# Tuning a minibinder against a bacterial DUF1801 protein

The target is a bacterial protein containing a DUF1801 domain, and the sequence here may cover only that domain.

Target sequence: MKAVAVSVDAYITGFPPATQAVLKQLRSVINTTARQAEEKISYGMPAFILHGKNLLYYAGYKNHVALYAIPNVKEFQKDYSKYKTSGKGTIQFPLDKPLPVTLIKRIVKYRIQQLTPKP

Starting binder, 77 residues: MDRKERIELMADILENSYDDDEDGVTELADEFKNIAPDYDELLELLYEVKKDDGRFSKKQKKILKRAIKEIKKRKKQ

Co-folded model of the target and the binder:
């Protein structure tokens, strides 16, 4: 049984260097788009928390990184079709291709809107 | 996190499934345990994921079975 990382930095350090670089880039894109969100480890993986709720999770794997809790809406269907996705709540980004930074920013912004209370 | 949200996260993690070797099964079981640390609740939630089997490939169903077996083994320790 593998110990749960105590911080996002510790989590990322446990991966091979190429995976670390991609995880750090993904972390940075989400962090700079959701500046008010808190970063923590949730369910054993990096998460961003906004308004007391989980905004997004991400994790590293052998050949990809994954983003969890993504919006399952028509606006993103064409964009998601370029990647491996559940069609529900997760999308995979292969380690050997550039991260789609603009798409990730759009996902984050949409999630922020979903979690923001209406007056 | 409510019960439905945890089931959906477990299903999404299964769809990011690892190789079906011993390391992949162990990693998947670890991720599931992090979502539901109590073994009885964990197994209950995983059986709910298993019910939604039209969503998963044959390989994913196989690795889910093996992860459940691994979790049952850990429960006995």
């Amino acid at each position: 049984m593998k110990a749960v990382a105590v911080s996002v930095d510790a989590y990322i350090t446990g991966f091979p260097p190429a995976t670390q670089a991609v995880l750090k880039q993904l972390r940075s894109v989400i962090n700079t788009t959701a500046r008010q969100a808190e970063e923590k480890i949730s369910y054993g993986m990096p998460a961003f928390i906004l308004h007391g709720k989980n905004l997004l999770y991400y994790a590293g794997y052998k050949n990809h990184v994954a983003l969890y809790a993504i919006p399952n809406v028509k606006e993103f269907q064409k964009d998601y079709s370029k990647y491996k996705t559940s069609g529900k709540g997760t999308i995979q980004f292969p380690l050997d291709k550039p991260l789609p930074v603009t798409l990730i920013k759009r996902i984050v912004k949409y999630r922020i809107q979903q979690l923001t209370p209406k007056p | 996190m409510d019960r439905k949200e945890r089931i959906e996260l477990m299903a999404d993690i299964l769809e990011n499934s690892y190789d079906d070797d011993e390391d992949g099964v162990t990693e998947l079981a670890d991720e599931f345990k992090n979502i539901a640390p109590d073994y009885d609740e964990l197994l209950e939630l995983l059986y709910e994921v298993k019910k939604d089997d039209g969503r998963f490939s044959k390989k994913q169903k196989k690795i889910l079975k093996r992860a459940i077996k691994e979790i049952k083994k850990r429960k006995k320790q």

The target's site combines strand residues, including Met45, Tyr57, Tyr68 and Gln92, with loops carrying Tyr43, Tyr61, Lys62 and the stretch from Lys84 to Gly89. The binder meets it mainly through its first two helices.

All structures and outcomes here are computed, with nothing measured in a lab. Each design changes the current lead, the best binder so far, and is compared with it.

## Helix 1 and the target's strands

We begin with three changes to the binder: glutamine in place of Glu8, tyrosine in place of Glu15 and serine in place of Asn16. Glu8 has no steady contact, Glu15 rests on the target's Ser86, and Asn16 touches its Tyr61 while hydrogen bonding to its His64, Tyr68 and Gln92. With these changes, the binder is predicted to bind more readily, and all three carry forward in the new lead.

Gln8 meets the target's Lys88, and Tyr15 lies against its Thr85 and Ser86, hydrogen bonding to the Thr85 backbone. Ser16 keeps only the Tyr61 contact. A better fit along that loop may outweigh the lost hydrogen bonds, but no single change can take the credit.

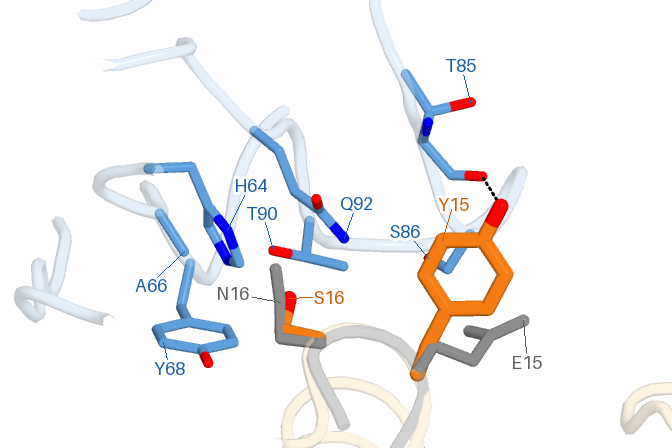
Serine for Asn16 and tyrosine for Glu15 near the target's His64, Tyr68, Thr85, Ser86 and Gln92, with old side chains gray, new ones orange and target residues blue. These views use one predicted model apiece and draw its polar contacts as dashes; the text counts only contacts that most of the models share.

Next comes tryptophan in place of the binder's Ile13, which sits against the target's Tyr68. This is a large predicted loss for binding, and no reliable bound arrangement emerges. The double ring is probably too bulky for a space that isoleucine fits.

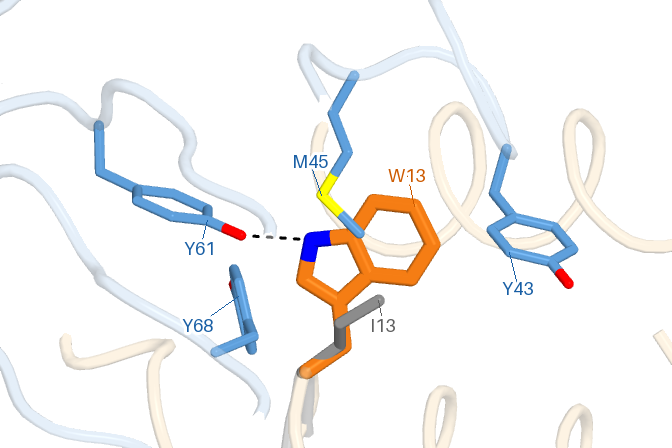
Tryptophan for Ile13, with the target's Tyr43, Met45, Tyr61 and Tyr68.

Another design puts tryptophan in place of both Leu9 and Asn34, and histidine in place of Asp30. Leu9 nestles among the target's Tyr43, Met45, Tyr57 and Tyr68. In helix 2, Asn34 touches the target's Tyr43 and Gly44, and Asp30 grazes its Met1 and Lys2. This variant is expected to bind far less tightly than the current lead, and it finds no convincing placement. Crowding by either tryptophan is plausible.

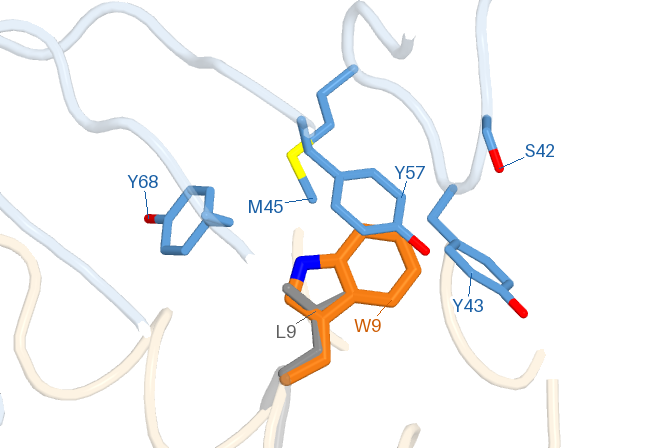
Tryptophan for Leu9, with the variant laid onto the earlier design's pose, beside the target's Tyr43, Met45, Tyr57 and Tyr68.

## Around the target's tyrosines

Now take glutamate in place of Ile35, a helix 2 residue resting on the target's Tyr43. Predicted binding after this change is worse than that of the current lead. Glu35 still touches Tyr43 and hydrogen bonds to its backbone, but the binder's Asn34 loses that tyrosine and its Glu31 loses a hydrogen bond to the target's Tyr61. A charged group likely suits this aromatic neighbor less well than a hydrocarbon does.

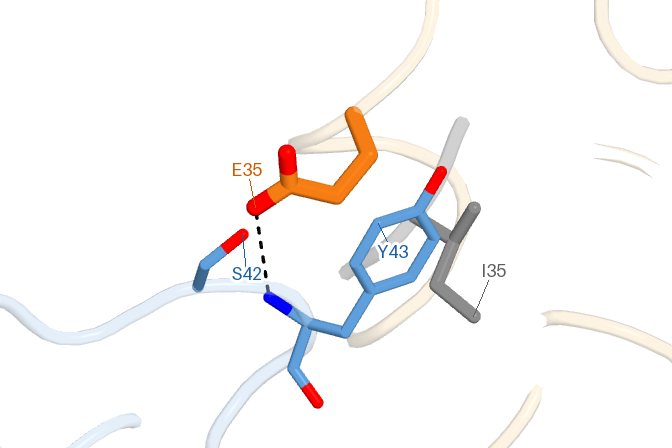
Glutamate for Ile35, beside the target's Ser42 and Tyr43.

The following design has methionine in place of Leu9, valine in place of Asp12 and phenylalanine in place of Tyr18. Leu9 occupies the tyrosine-rich patch, while Tyr18, in the loop after helix 1, has no steady partner. Asp12 touches the target's Tyr68, Gly89 and Thr90, and hydrogen bonds to its Ser86 and Gly89 backbone. The binder is now predicted to bind far less readily, with no dependable bound structure. Valine cannot make aspartate's hydrogen bonds, though the other changes may also contribute.

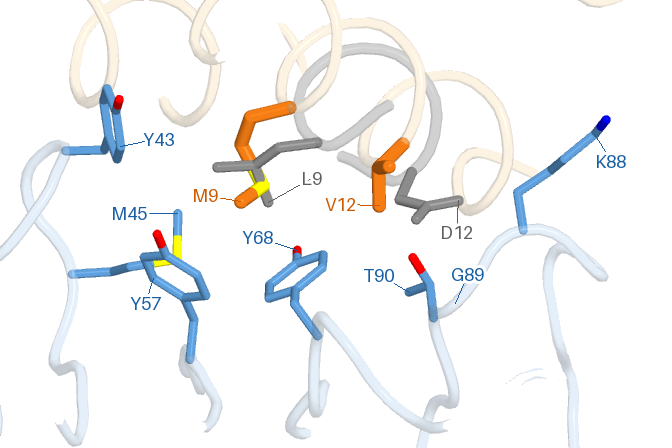
Methionine for Leu9 and valine for Asp12, with the target's Tyr43, Met45, Tyr57, Tyr68, Gly89 and Thr90.

## Where loops meet the interface

Consider serine in place of Asp19, a binder loop residue that forms a salt bridge with the target's Lys62. In the prediction, this is a loss for binding. Ser19 holds no lasting contact, so the missing charge pair is the likely cause.

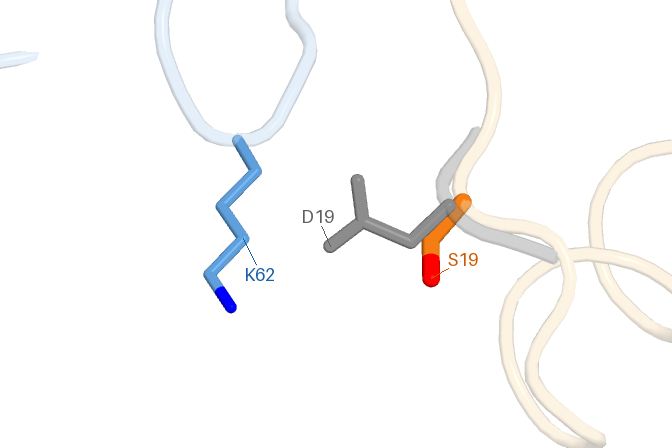
Serine for Asp19, with the target's Lys62.

Then comes methionine in place of Asp12, the residue hydrogen bonded to the target's Ser86 and Gly89. Taken alone, this change is expected to leave the binder far less tightly bound than the current lead. Met12 touches the target's Tyr68, Ala69 and Gly89 and makes a backbone hydrogen bond to its Thr90. Both original hydrogen bonds disappear, however, and the binder's Tyr15 lets go of the target's Thr85. This loop appears to need a short, polar partner at position 12.

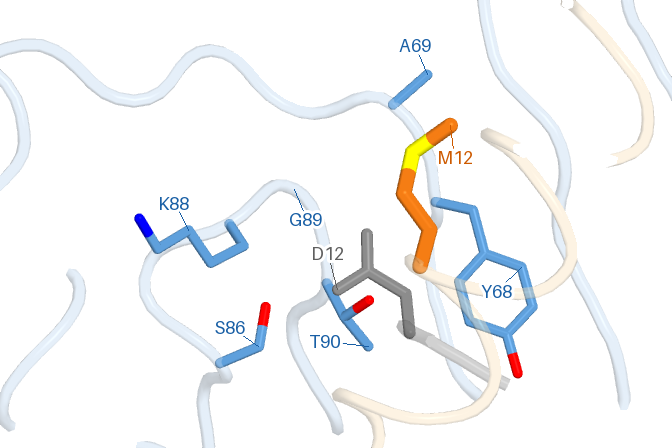
Methionine for Asp12, with the target's Tyr68, Ala69, Ser86, Gly89 and Thr90.

## Packing along the binder's helices

In helix 2, we try valine in place of Asn34, which lies against the target's Tyr43 and Gly44. Computed binding is far worse than that of the current lead, and the complex takes no trustworthy shape. Valine lacks asparagine's polar amide and branches close to the backbone, and either feature could suit this spot poorly.

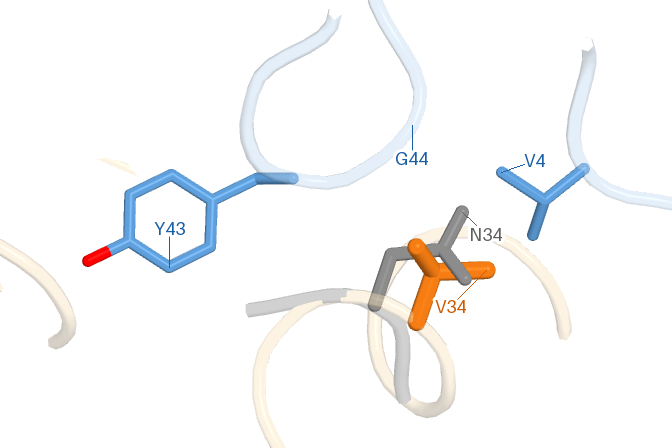
Valine for Asn34, with the target's Val4, Tyr43 and Gly44.

The next design puts leucine in place of Ile13, Tyr39 and Arg74. Ile13 touches the target's Tyr68, while the other two, in helices 3 and 4, have no steady target contact. The binder is predicted to bind far less readily, and its position on the target becomes uncertain. Leucine's different branching might spoil the fit at position 13, or the other changes might disturb the binder's fold.

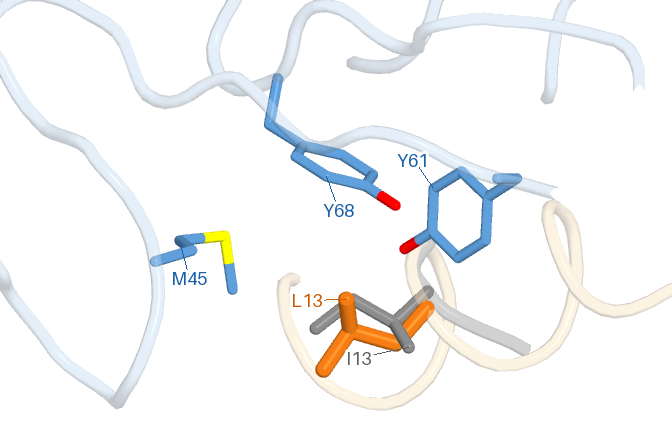
Leucine for Ile13, with the target's Met45, Tyr61 and Tyr68.

## The Tyr61 edge and neighboring contacts

Here we have phenylalanine in place of Tyr18, serine in place of Asp19 and aspartate in place of Glu31. Tyr18 has no steady partner, Asp19 pairs with the target's Lys62, and Glu31 hydrogen bonds to its Tyr61. The combination is a large modelled loss for binding, with no credible docked structure. Ser19 alone cost less, which suggests that at least one other change adds to the damage.

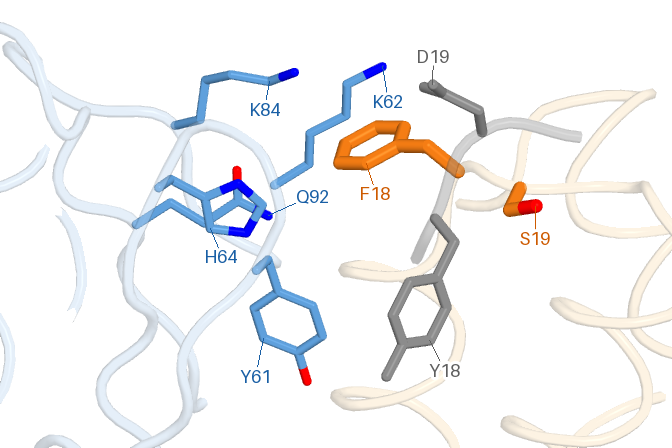
Phenylalanine for Tyr18 and serine for Asp19, with the target's Tyr61, Lys62, His64, Lys84 and Gln92.

Another combination is proline in place of Ile13, glutamate in place of Tyr15 and tryptophan in place of Tyr18. Ile13 touches the target's Tyr68, Tyr15 its Thr85 and Ser86, and Tyr18 nothing consistently. This variant is expected to bind far less tightly than the current lead, and it settles into no reliable arrangement. Proline lacks the backbone NH that a helix needs, making it a natural suspect, though not a proven one.

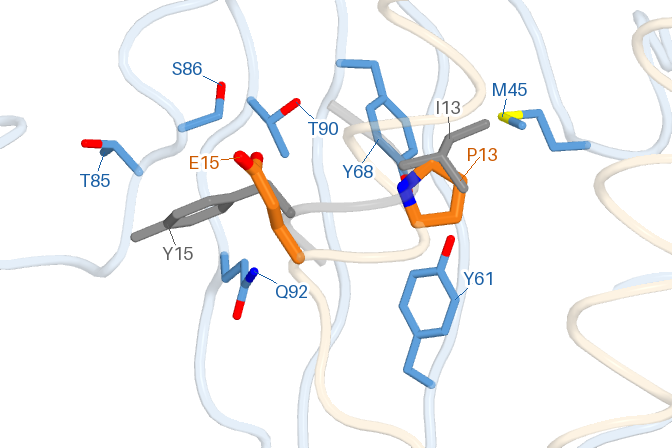
Glutamate for Tyr15 and proline for Ile13, with the target's Tyr61, Tyr68, Thr85, Ser86 and Gln92.

Now consider lysine in place of Glu31, the helix 2 residue hydrogen bonded to the target's Tyr61. Predicted binding after this change is better than that of the current lead, so Lys31 carries forward. It lies against Tyr61, whose hydrogen bond now goes to the binder's Ser16. Lysine's long hydrocarbon stem may suit the ring while leaving the hydroxyl free for serine.

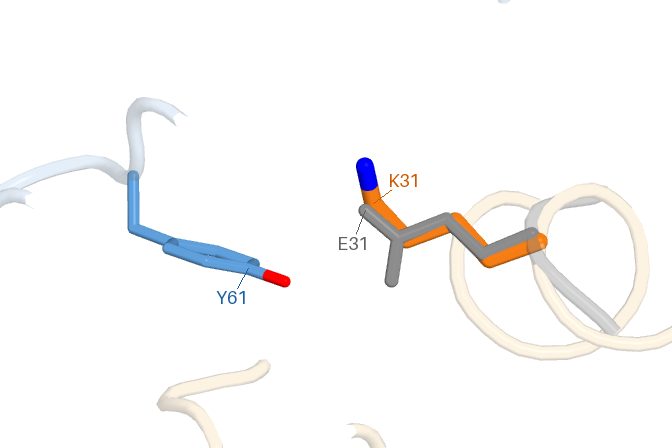
Lysine for Glu31, beside the target's Tyr61.

We next try histidine in place of Tyr18, which in this lead rests on the target's Tyr61. The binder is now predicted to bind less readily. His18 hydrogen bonds to the target's Gln92 instead, and the binder's Leu9 loses the target's Tyr43 and Tyr57. These contacts do not clearly explain the result.

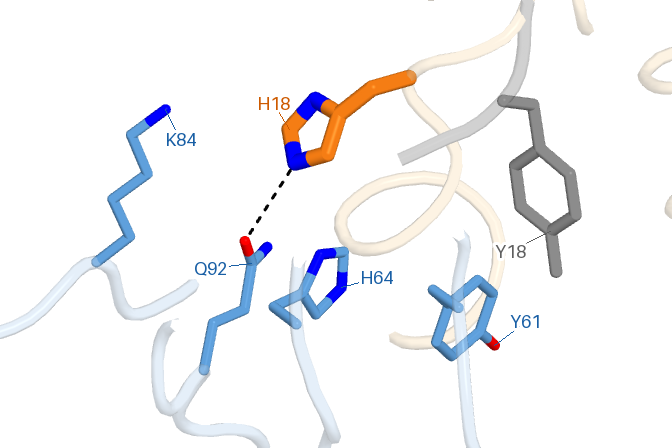
Histidine for Tyr18, with the target's Tyr61, His64, Lys84 and Gln92.

## The Ser86 and Tyr43 loops

The next design has tryptophan in place of Asp12, valine in place of Ile35 and leucine in place of Arg55. Asp12 hydrogen bonds to the target's Ser86 and Gly89, and Ile35 touches its Tyr43. Arg55, in a binder loop, touches the target's Lys88 and hydrogen bonds to its Ser86 backbone. Together, the changes are a large predicted loss for binding.

Trp12 spreads across the target's Tyr57, Tyr68, Ala69, Gly89 and Thr90 and hydrogen bonds to its Lys88 backbone. Val35 and Leu55 keep their packing partners. Yet positions 12 and 55 both lose their hydrogen bonds to Ser86, which broader contact apparently cannot replace.

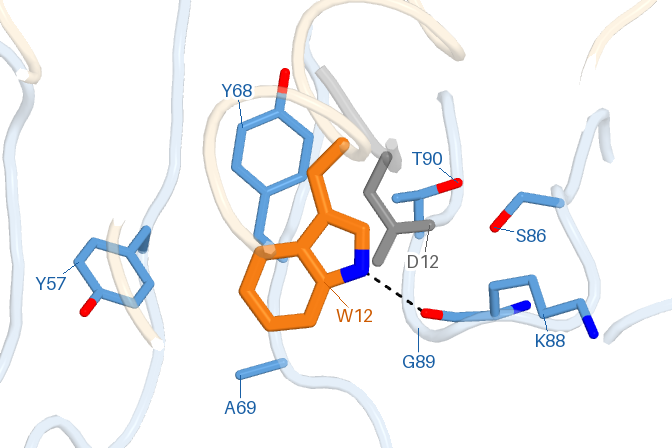
Tryptophan for Asp12, with the target's Tyr57, Tyr68, Ser86, Lys88, Gly89 and Thr90.

Take isoleucine in place of Asn34, the neighbor of the target's Tyr43 and Gly44. On its own, this change is expected to give looser binding than the current lead. Ile34 keeps both contacts and adds the target's Val4. Since valine also fared poorly here, the position seems to prefer a polar amide to a branched hydrocarbon.

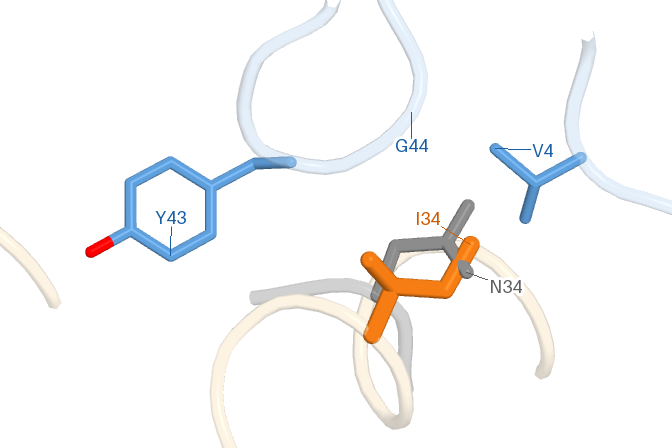
Isoleucine for Asn34, with the target's Val4, Tyr43 and Gly44.

## From helix 1 to the rim

A further design combines proline in place of Ile13, glutamate in place of Tyr15 and phenylalanine in place of Tyr18. These residues touch, respectively, the target's Tyr68, its Thr85, Ser86 and Gln92, and its Tyr61. Computed binding is far worse than that of the current lead, with no convincing complex. Tryptophan at position 18 gave the same picture, pointing toward the shared proline and glutamate.

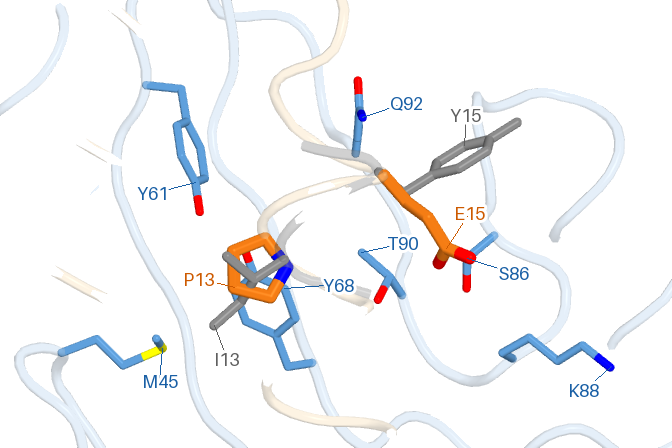
Glutamate for Tyr15 and proline for Ile13, with the target's Tyr61, Tyr68, Ser86, Thr90 and Gln92.

Now take glutamate in place of Tyr18, phenylalanine in place of Lys33 and aspartate in place of Leu45. Tyr18 rests on the target's Tyr61, while Lys33 in helix 2 and Leu45 in helix 3 have no steady target contact. The binder is predicted to bind more readily, and all three changes carry forward.

Phe33 meets the target's Met1, Glu18 brushes its Asn63 and Lys84, and Asp45 has no steady partner. The binder's Tyr15 also gains contact with the target's Lys84 and Gln92. The ring against methionine or the acid near lysine could help, but neither is tested alone. Leu9 again loses the target's Tyr43 and Tyr57, so those contacts seem dispensable.

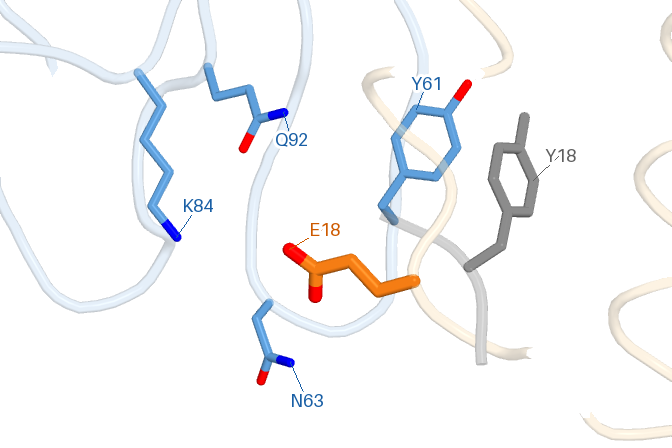
Glutamate for Tyr18, with the target's Tyr61, Asn63, Lys84 and Gln92.

## The whole interface

That design is the best overall, carrying Gln8, Tyr15, Ser16, Glu18, Lys31, Phe33 and Asp45. Its interface is confidently modelled, and its predicted binding is far better than the starting binder's.

Final sequence: MDRKERIQLMADILYSSEDDDEDGVTELADKFFNIAPDYDELLEDLYEVKKDDGRFSKKQKKILKRAIKEIKKRKKQ

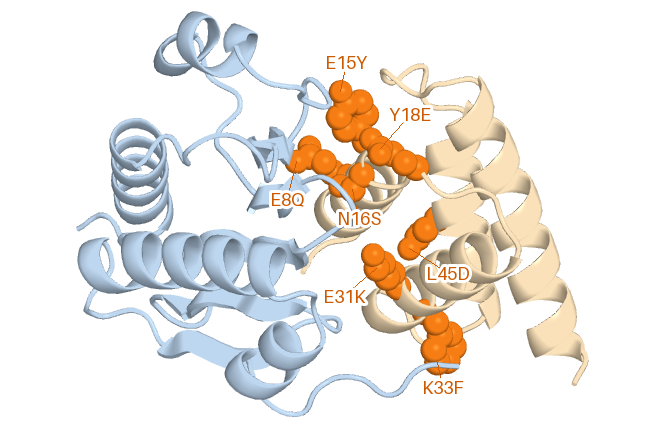
The final complex, with the target pale blue, the binder pale orange and side chains that differ from the start as orange spheres.

The predictions favor a binder whose first helix carries the interface. They favor aliphatic Leu9 and Ile13 against the target's Tyr68, Asp12 hydrogen bonding to its Ser86 and Gly89, aromatic Tyr15 along its Lys84 to Ser86 stretch, and small, polar Ser16 beside its Tyr61. Binder residues Asp52 and Arg55 add a salt bridge to the target's Lys88 and hydrogen bonds to its Thr85.

On helix 2, they favor polar Asn34 and nonpolar Ile35 near the target's Tyr43 and, more tentatively, Phe33 against its Met1. Lys31 and Asp19 each outperform the alternative tested alone, although neither holds a steady contact in the final complex.

They disfavor nonpolar side chains at binder position 12, great bulk at 13, branched hydrocarbons at 34, a negative charge at 35 and, probably, proline within helix 1.